Q: The target is an intermediate filament rod domain protein from Ascaridoidea, possibly just one domain of it, and the binder is a 76-residue minibinder.

Target sequence: MSRLDYQNRLQMLIEEIDFTKHEHEQEVMDLQAAAVHDTTPENREYFRNELAGAIREIRAKYDQVMVGYRSDIDSWYELKVRELYTSSNRQNIERGYTKQEVTRLRKQMGDLRGRLADFEARVSWLWRFL

Starting design: SKAEVRAHLKAAQDLYGEQIDAKQDLADLKKRVKDNAGVYSPGELKAILKDIKGMTDFPEKLMRESPIIIAKLKAM

The two are predicted to dock like this:
Amino acid sequence: MSRLDYQNRLQMLIEEIDFTKHEHEQEVMDLQAAAVHDTTPENREYFRNELAGAIREIRAKYDQVMVGYRSDIDSWYELKVRELYTSSNRQNIERGYTKQEVTRLRKQMGDLRGRLADFEARVSWLWRFL
Amino acid sequence: SKAEVRAHLKAAQDLYGEQIDAKQDLADLKKRVKDNAGVYSPGELKAILKDIKGMTDFPEKLMRESPIIIAKLKAM
């Protein structure tokens, strides 16, 4: 599975999560609006308690859905990491020159860094003479 | 003394030449990393690119200052 396919699937899951979140927020707002219609004191306390319970249930369901999406994303990521790890191990012998190339590159970068630091010191020394 | 000025001028001219060489070597290194990006691990590539970024601005500053120093030394 290519990197673009993985990214596309992750984006689809994120969009589904956002849509589900929006729907749950809308449901909570609708319940809150419905509760405003009852103005008697005894009914107000009763409906307030029922509304609070309903909101807790909606949020718990939302949390369960989000846990499920996170678990699916994590599982997909773990499978992808294992695919890359397995491919990397199979190619380790073929990449003896690759490890050698990385070592060579790091040496060149270290040399350049040392040369640049030396240049800075020499420029400073010349400015002090001036 | 005149001898001190001449010695510093030569040092500045040699430094500028070495800076030009280092700028070219940095450009060659960047090209090599780009051409071979597929052979590095993601962690190695990230570290390499960070180090290269840290070196990029440094040559421009040095390349501006050295000709100014050379001109001032020649005027002495």

How does this design sit?

A: Every structure and outcome here is a prediction, with no binding measurements behind it. Two binder helices lie along the target from Thr98 to Leu130. They cover a hydrophobic stripe that includes the target's Leu105, Met109, Leu112, Leu116, Phe119, Val123, Leu126 and Phe129, with salt bridges along its edges.

Q: The first trial changes the binder's aspartate 51 to glutamine and phenylalanine 58 to histidine. What happens?

A: The pair is predicted to be severely deleterious, leaving no reliable binding mode. Asp51 pairs with the target's Arg113, and Phe58 lies against its Leu116 and Glu120. Losing either the charge or the hydrophobic cover could be responsible.

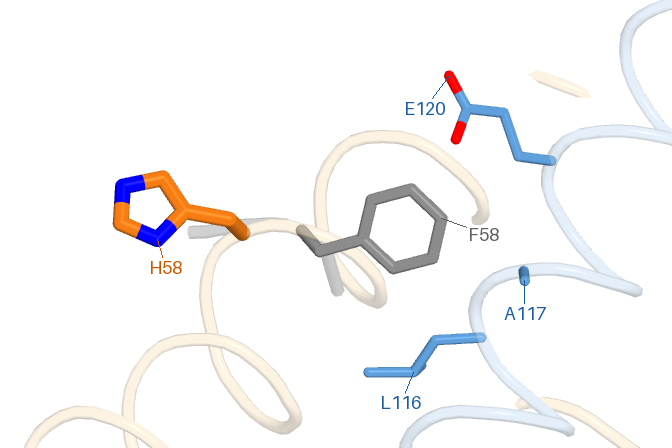
Phenylalanine 58 to histidine near target Leu116 and Glu120, with the old side chain gray, the new one orange and target residues blue. These views use one predicted model apiece and draw its polar contacts as dashes; some don't hold up in repeat predictions, and the text doesn't count them.

Q: What about leucine 26 to glutamine with leucine 29 to phenylalanine?

A: This variant is expected to be a far weaker binder and cannot be placed with certainty. Leu26 covers the target's Leu112, and Leu29 its Leu105 and Gln108. Glutamine may be too polar here, or phenylalanine too bulky.

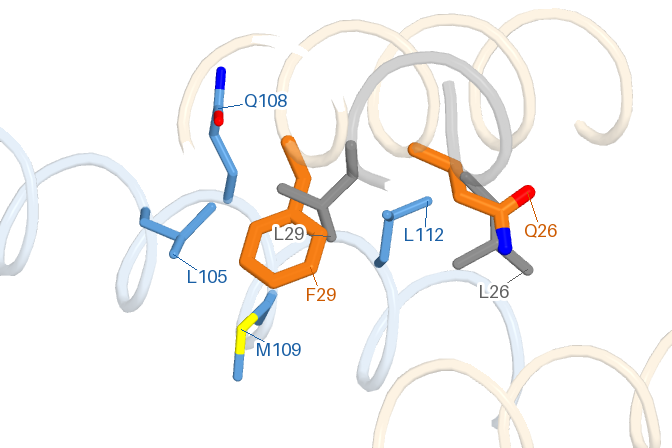
Leucine 26 to glutamine and leucine 29 to phenylalanine near target Leu105, Gln108 and Leu112.

Q: And alanine 12 to proline with aspartate 21 to asparagine?

A: These swaps are predicted to be very damaging, and the docking becomes uncertain. Ala12 meets the target's Leu126, while Asp21 only grazes its Arg115. Proline is the likelier culprit, since it interrupts a helix's backbone hydrogen bonds.

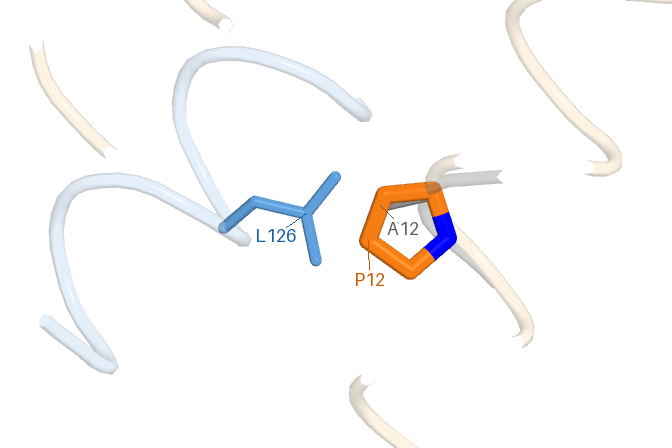
Alanine 12 to proline beside target Leu126.

Q: How does leucine 62 to phenylalanine fare alone?

A: It is predicted to be neutral and is not kept. The ring retains the target's Phe119 and Glu120 but trades Val123 for Leu116. The binder moves somewhat, and its Arg32 loses a hydrogen bond to the target's Gln108. A larger hydrophobic group seems to fit without net gain.

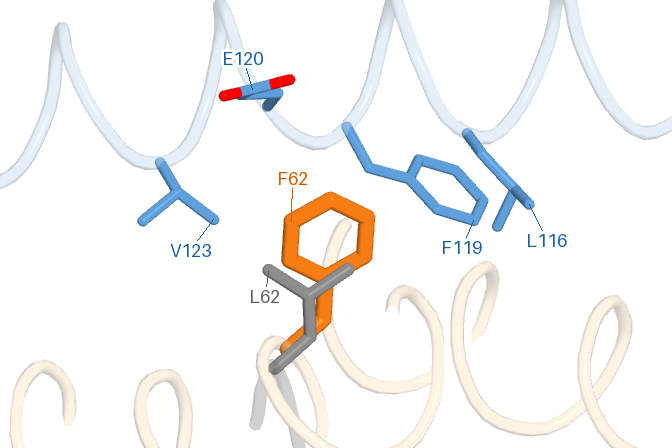
Leucine 62 to phenylalanine among target Leu116, Phe119, Glu120 and Val123.

Q: What does histidine 8 to tryptophan do?

A: It is expected to reduce affinity sharply, with no dependable complex emerging. His8 nestles among the target's Trp125, Leu126 and Phe129. Although those neighbors are hydrophobic, a rigid double ring probably lacks room between them.

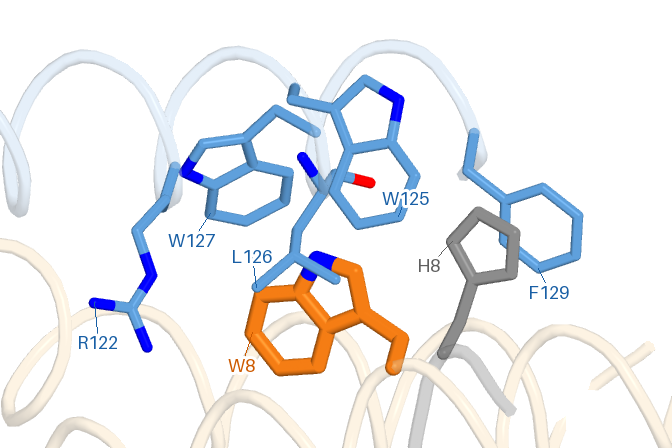
Histidine 8 to tryptophan beside target Trp125, Leu126 and Phe129.

Q: Suppose we change glutamate 18 to threonine and arginine 32 to glutamine?

A: The result is far inferior by the score, and its placement is unresolved. Glu18 touches the target's Phe119 and pairs with Arg122, while Arg32 pairs with the target's Glu101. Removing these salt bridges plausibly outweighs any relief of repulsion between Arg32 and the target's Arg104.

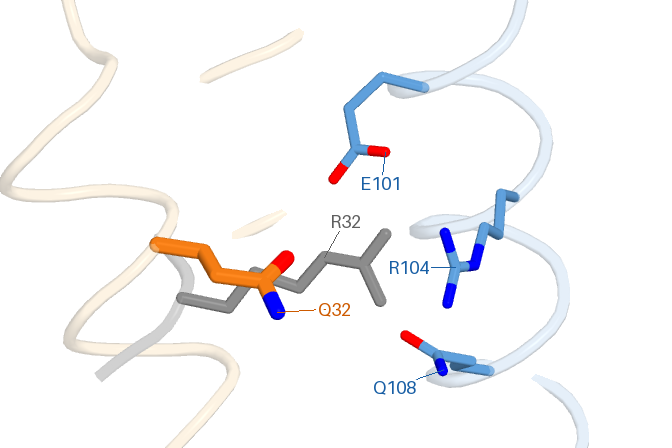
Arginine 32 to glutamine near target Glu101, Arg104 and Gln108.

Q: What comes of aspartate 14 to tryptophan with isoleucine 69 to leucine?

A: A much weaker binder is expected, without a trustworthy fit. Asp14 just brushes the target's Arg122, whereas Ile69 sits against its Leu126, Trp127 and Leu130. Either added bulk at the rim or altered branching in that cluster might interfere.

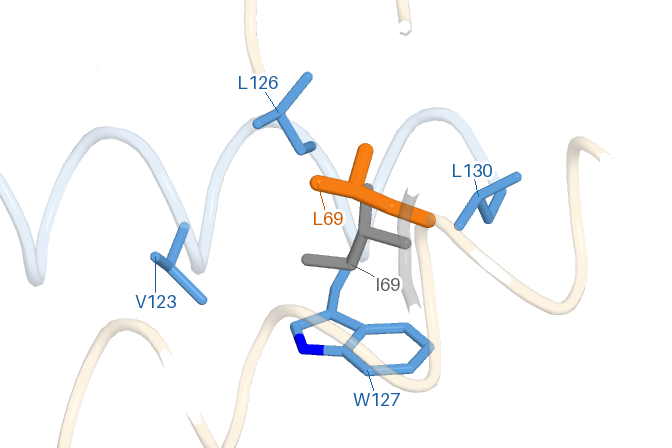
Isoleucine 69 to leucine among target Leu126, Trp127 and Leu130.

Q: And valine 39 to isoleucine with isoleucine 69 to glutamate?

A: The combination is predicted to be strongly deleterious and yields no convincing complex. Val39, against the target's Thr98, grows only slightly. Placing a charge in the hydrophobic surroundings of Ile69 looks more costly, though the swaps are not separated.

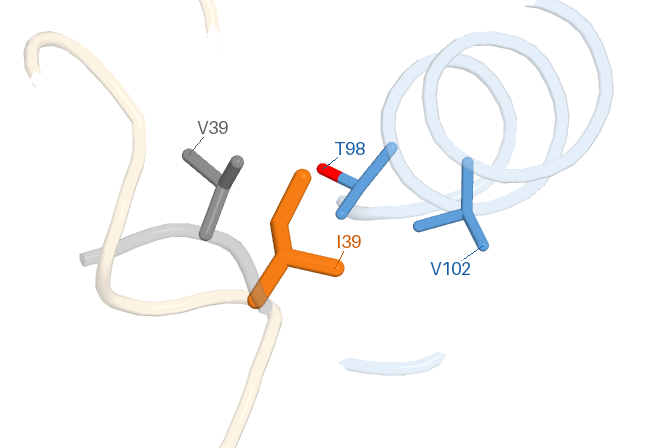
Valine 39 to isoleucine near target Thr98 and Val102.

Q: How about alanine 22 to leucine with aspartate 51 to leucine?

A: Affinity is expected to be greatly reduced, and the binding mode is unclear. Ala22 faces the target's Phe119, where leucine may crowd the ring. Leucine at 51 could suit the target's Met109, but cannot replace the salt bridge to Arg113.

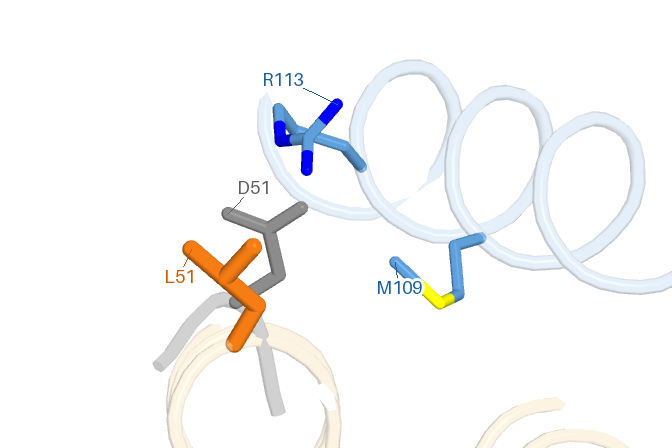
Aspartate 51 to leucine beside target Met109 and Arg113.

Q: What follows from isoleucine 68 to phenylalanine and leucine 73 to isoleucine?

A: They are predicted to be highly damaging, leaving the binder's position in doubt. Ile68 skims the target's Trp127, and Leu73 rests on its Phe129 and Leu130. Both positions stay hydrophobic, so shape may be the problem.

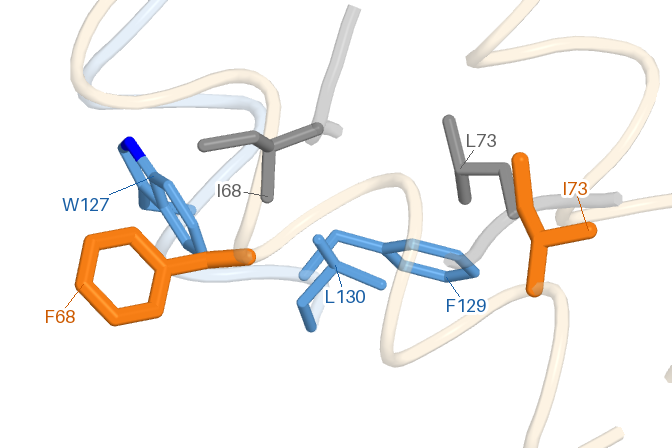
Isoleucine 68 to phenylalanine and leucine 73 to isoleucine near target Trp127, Phe129 and Leu130.

Q: What about histidine 8 to lysine with serine 66 to valine?

A: These are predicted to be tolerated, with no clear gain, and are not kept. Lys8 retains the target's Trp125, Leu126 and Phe129, perhaps because it can bend where tryptophan cannot. Val66, like serine, only grazes the target's Val123. As the binder shifts, its Ile52 reaches target Tyr77, its Arg64 reaches target Tyr62, and its Glu65 leaves Val123 to pair with target Arg59.

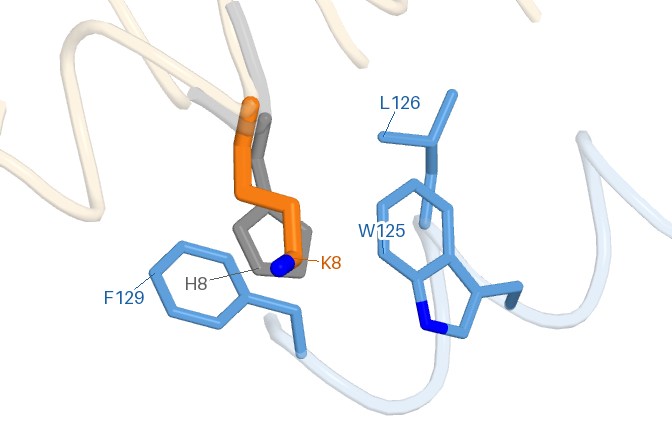
Histidine 8 to lysine beside target Trp125, Leu126 and Phe129.

Q: And aspartate 25 to leucine with isoleucine 69 to glutamate?

A: This design is far inferior by the score and has no settled arrangement. It removes Asp25's salt bridge to the target's Arg115 and again puts a charge in the hydrophobic spot at 69. Either could account for the drop.

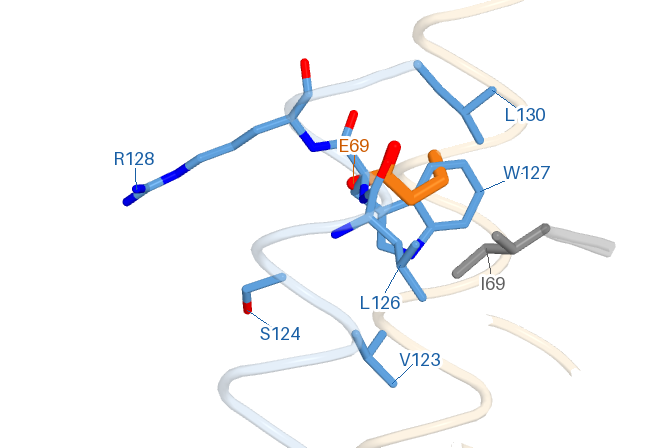
Isoleucine 69 to glutamate near target Leu126, Trp127 and Leu130.

Q: How do leucine 62 to methionine and glutamate 65 to isoleucine fare?

A: Together they are predicted to be markedly deleterious, with no credible docking. Both original residues touch the target's Val123. Since position 62 accepts phenylalanine, suspicion leans toward the branched, uncharged isoleucine at 65, but the contacts do not settle it.

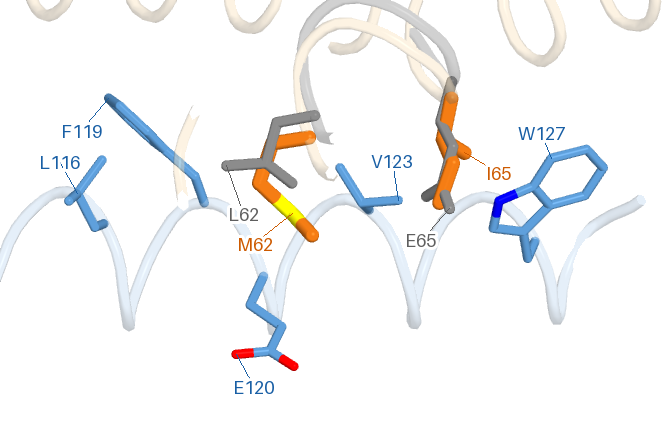
Leucine 62 to methionine and glutamate 65 to isoleucine near target Phe119, Val123 and Trp127.

Q: What happens with glutamine 13 to glutamate and serine 66 to threonine?

A: The pair is predicted to be beneficial and replaces the starting design as the running best. Position 13 makes no lasting contact with the target before or after, and Thr66 brushes the target's Val123 as serine does. The contacts do not explain the gain.

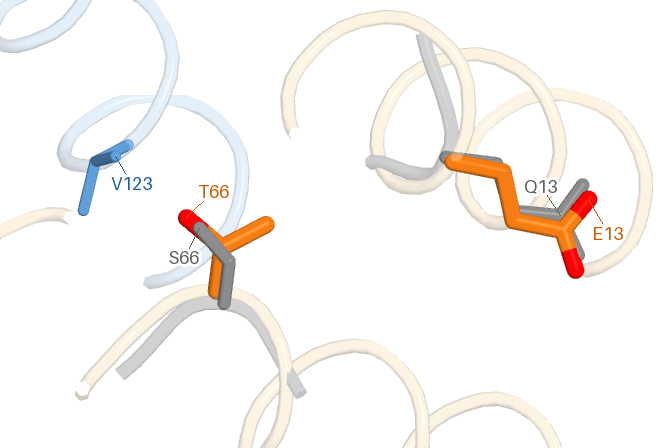
Glutamine 13 to glutamate and serine 66 to threonine, with target Val123.

Q: On that background, what about glutamate 4 to valine with leucine 29 to threonine?

A: They are expected to enhance affinity, and both join the running best. Val4 keeps the contact with the target's Phe129, offering a nonpolar partner that may suit the ring better. Thr29 gives up the target's Leu105 but retains Gln108. Meanwhile the binder's Asn36 gains a hydrogen bond and contact with target Tyr97, its Arg32 nestles against target Glu101, and its Tyr40 leaves target Val102. A smaller residue at 29 may let this end resettle, but neither swap can take sole credit.

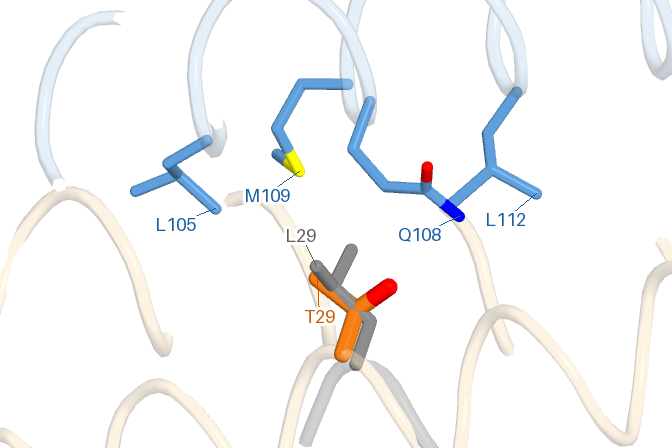
Leucine 29 to threonine near target Leu105 and Gln108.

Q: And proline 59 to asparagine?

A: This single swap is predicted to be advantageous and enters the running best. Asn59 touches the target's Leu116 just as proline does, so the benefit may come from restoring a backbone hydrogen bond in the second helix. The binder's Ile68 now lies against target Trp127, while Thr29, Arg32 and Asn36 lose close packing with target Gln108, Glu101 and Tyr97, respectively.

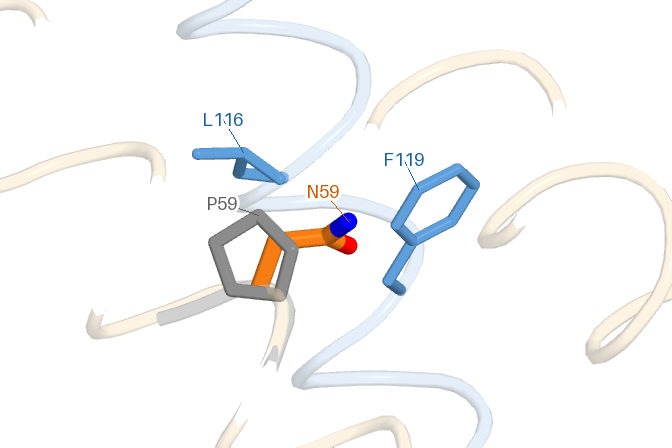
Proline 59 to asparagine near target Leu116 and Phe119.

Q: What do alanine 7 to lysine and phenylalanine 58 to aspartate do?

A: The variant is expected to be a weaker binder than the running best and is dropped. Position 7 stays clear of the target. Asp58 abandons the target's Leu116 and Glu120 for a salt bridge with Arg113, and the binder docks differently. The new bridge probably does not repay the lost aromatic contact.

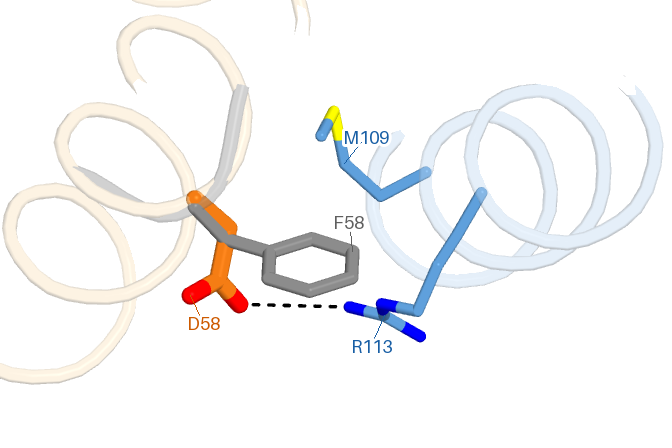
Phenylalanine 58 to aspartate near target Met109 and Arg113.

Q: How about aspartate 14 to asparagine with isoleucine 48 to valine?

A: The pair is predicted to be neutral, so the running best stands. Asn14 still skims the target's Arg122, and Val48 still meets its Leu105. These conservative swaps appear to preserve the fit.

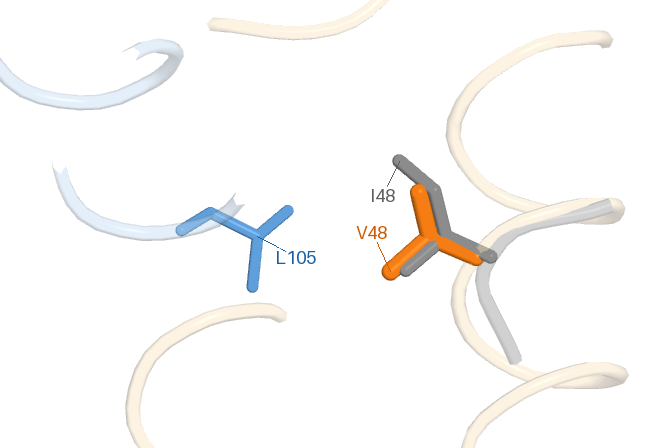
Isoleucine 48 to valine beside target Leu105.

Q: Which design comes out best overall?

A: It carries glutamate 4 to valine, glutamine 13 to glutamate, leucine 29 to threonine, proline 59 to asparagine and serine 66 to threonine. It is far superior to the start by the score, and its interface is predicted with confidence.

Final design: SKAVVRAHLKAAEDLYGEQIDAKQDLADTKKRVKDNAGVYSPGELKAILKDIKGMTDFNEKLMRETPIIIAKLKAM

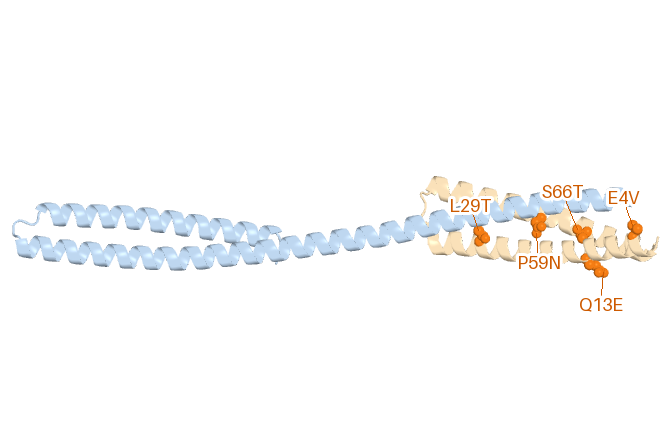
The whole final complex, with the target pale blue, the binder pale orange and side chains that differ from the start as orange spheres.

Q: What does this target want from a binder?

A: The predictions favor hydrophobic cover along the target's stripe. The binder's Leu26, Met55 and Phe58 cover the stretch from target Met109 to Leu116, and its Leu15, Ala22 and Leu62 surround target Phe119. Its Val4, Ile69 and Leu73 meet the patch from target Leu126 to Leu130. Position 8 accepts histidine or lysine, 62 leucine or phenylalanine, and 48 isoleucine or valine.

At the edges, they favor keeping the binder's acidic Glu18, Asp25 and Asp51 opposite the target's Arg122, Arg115 and Arg113, and its basic Arg32 opposite target Glu101. They also favor asparagine over proline at 59 and, as pairs, Val4 with Thr29 and Glu13 with Thr66.

The clearest thing to avoid is tryptophan at 8. Proline at 12, extra bulk at 22 or 29, polar residues at 26, 58 or 69, and lost salt bridges also look unfavorable, though that evidence comes only from paired swaps.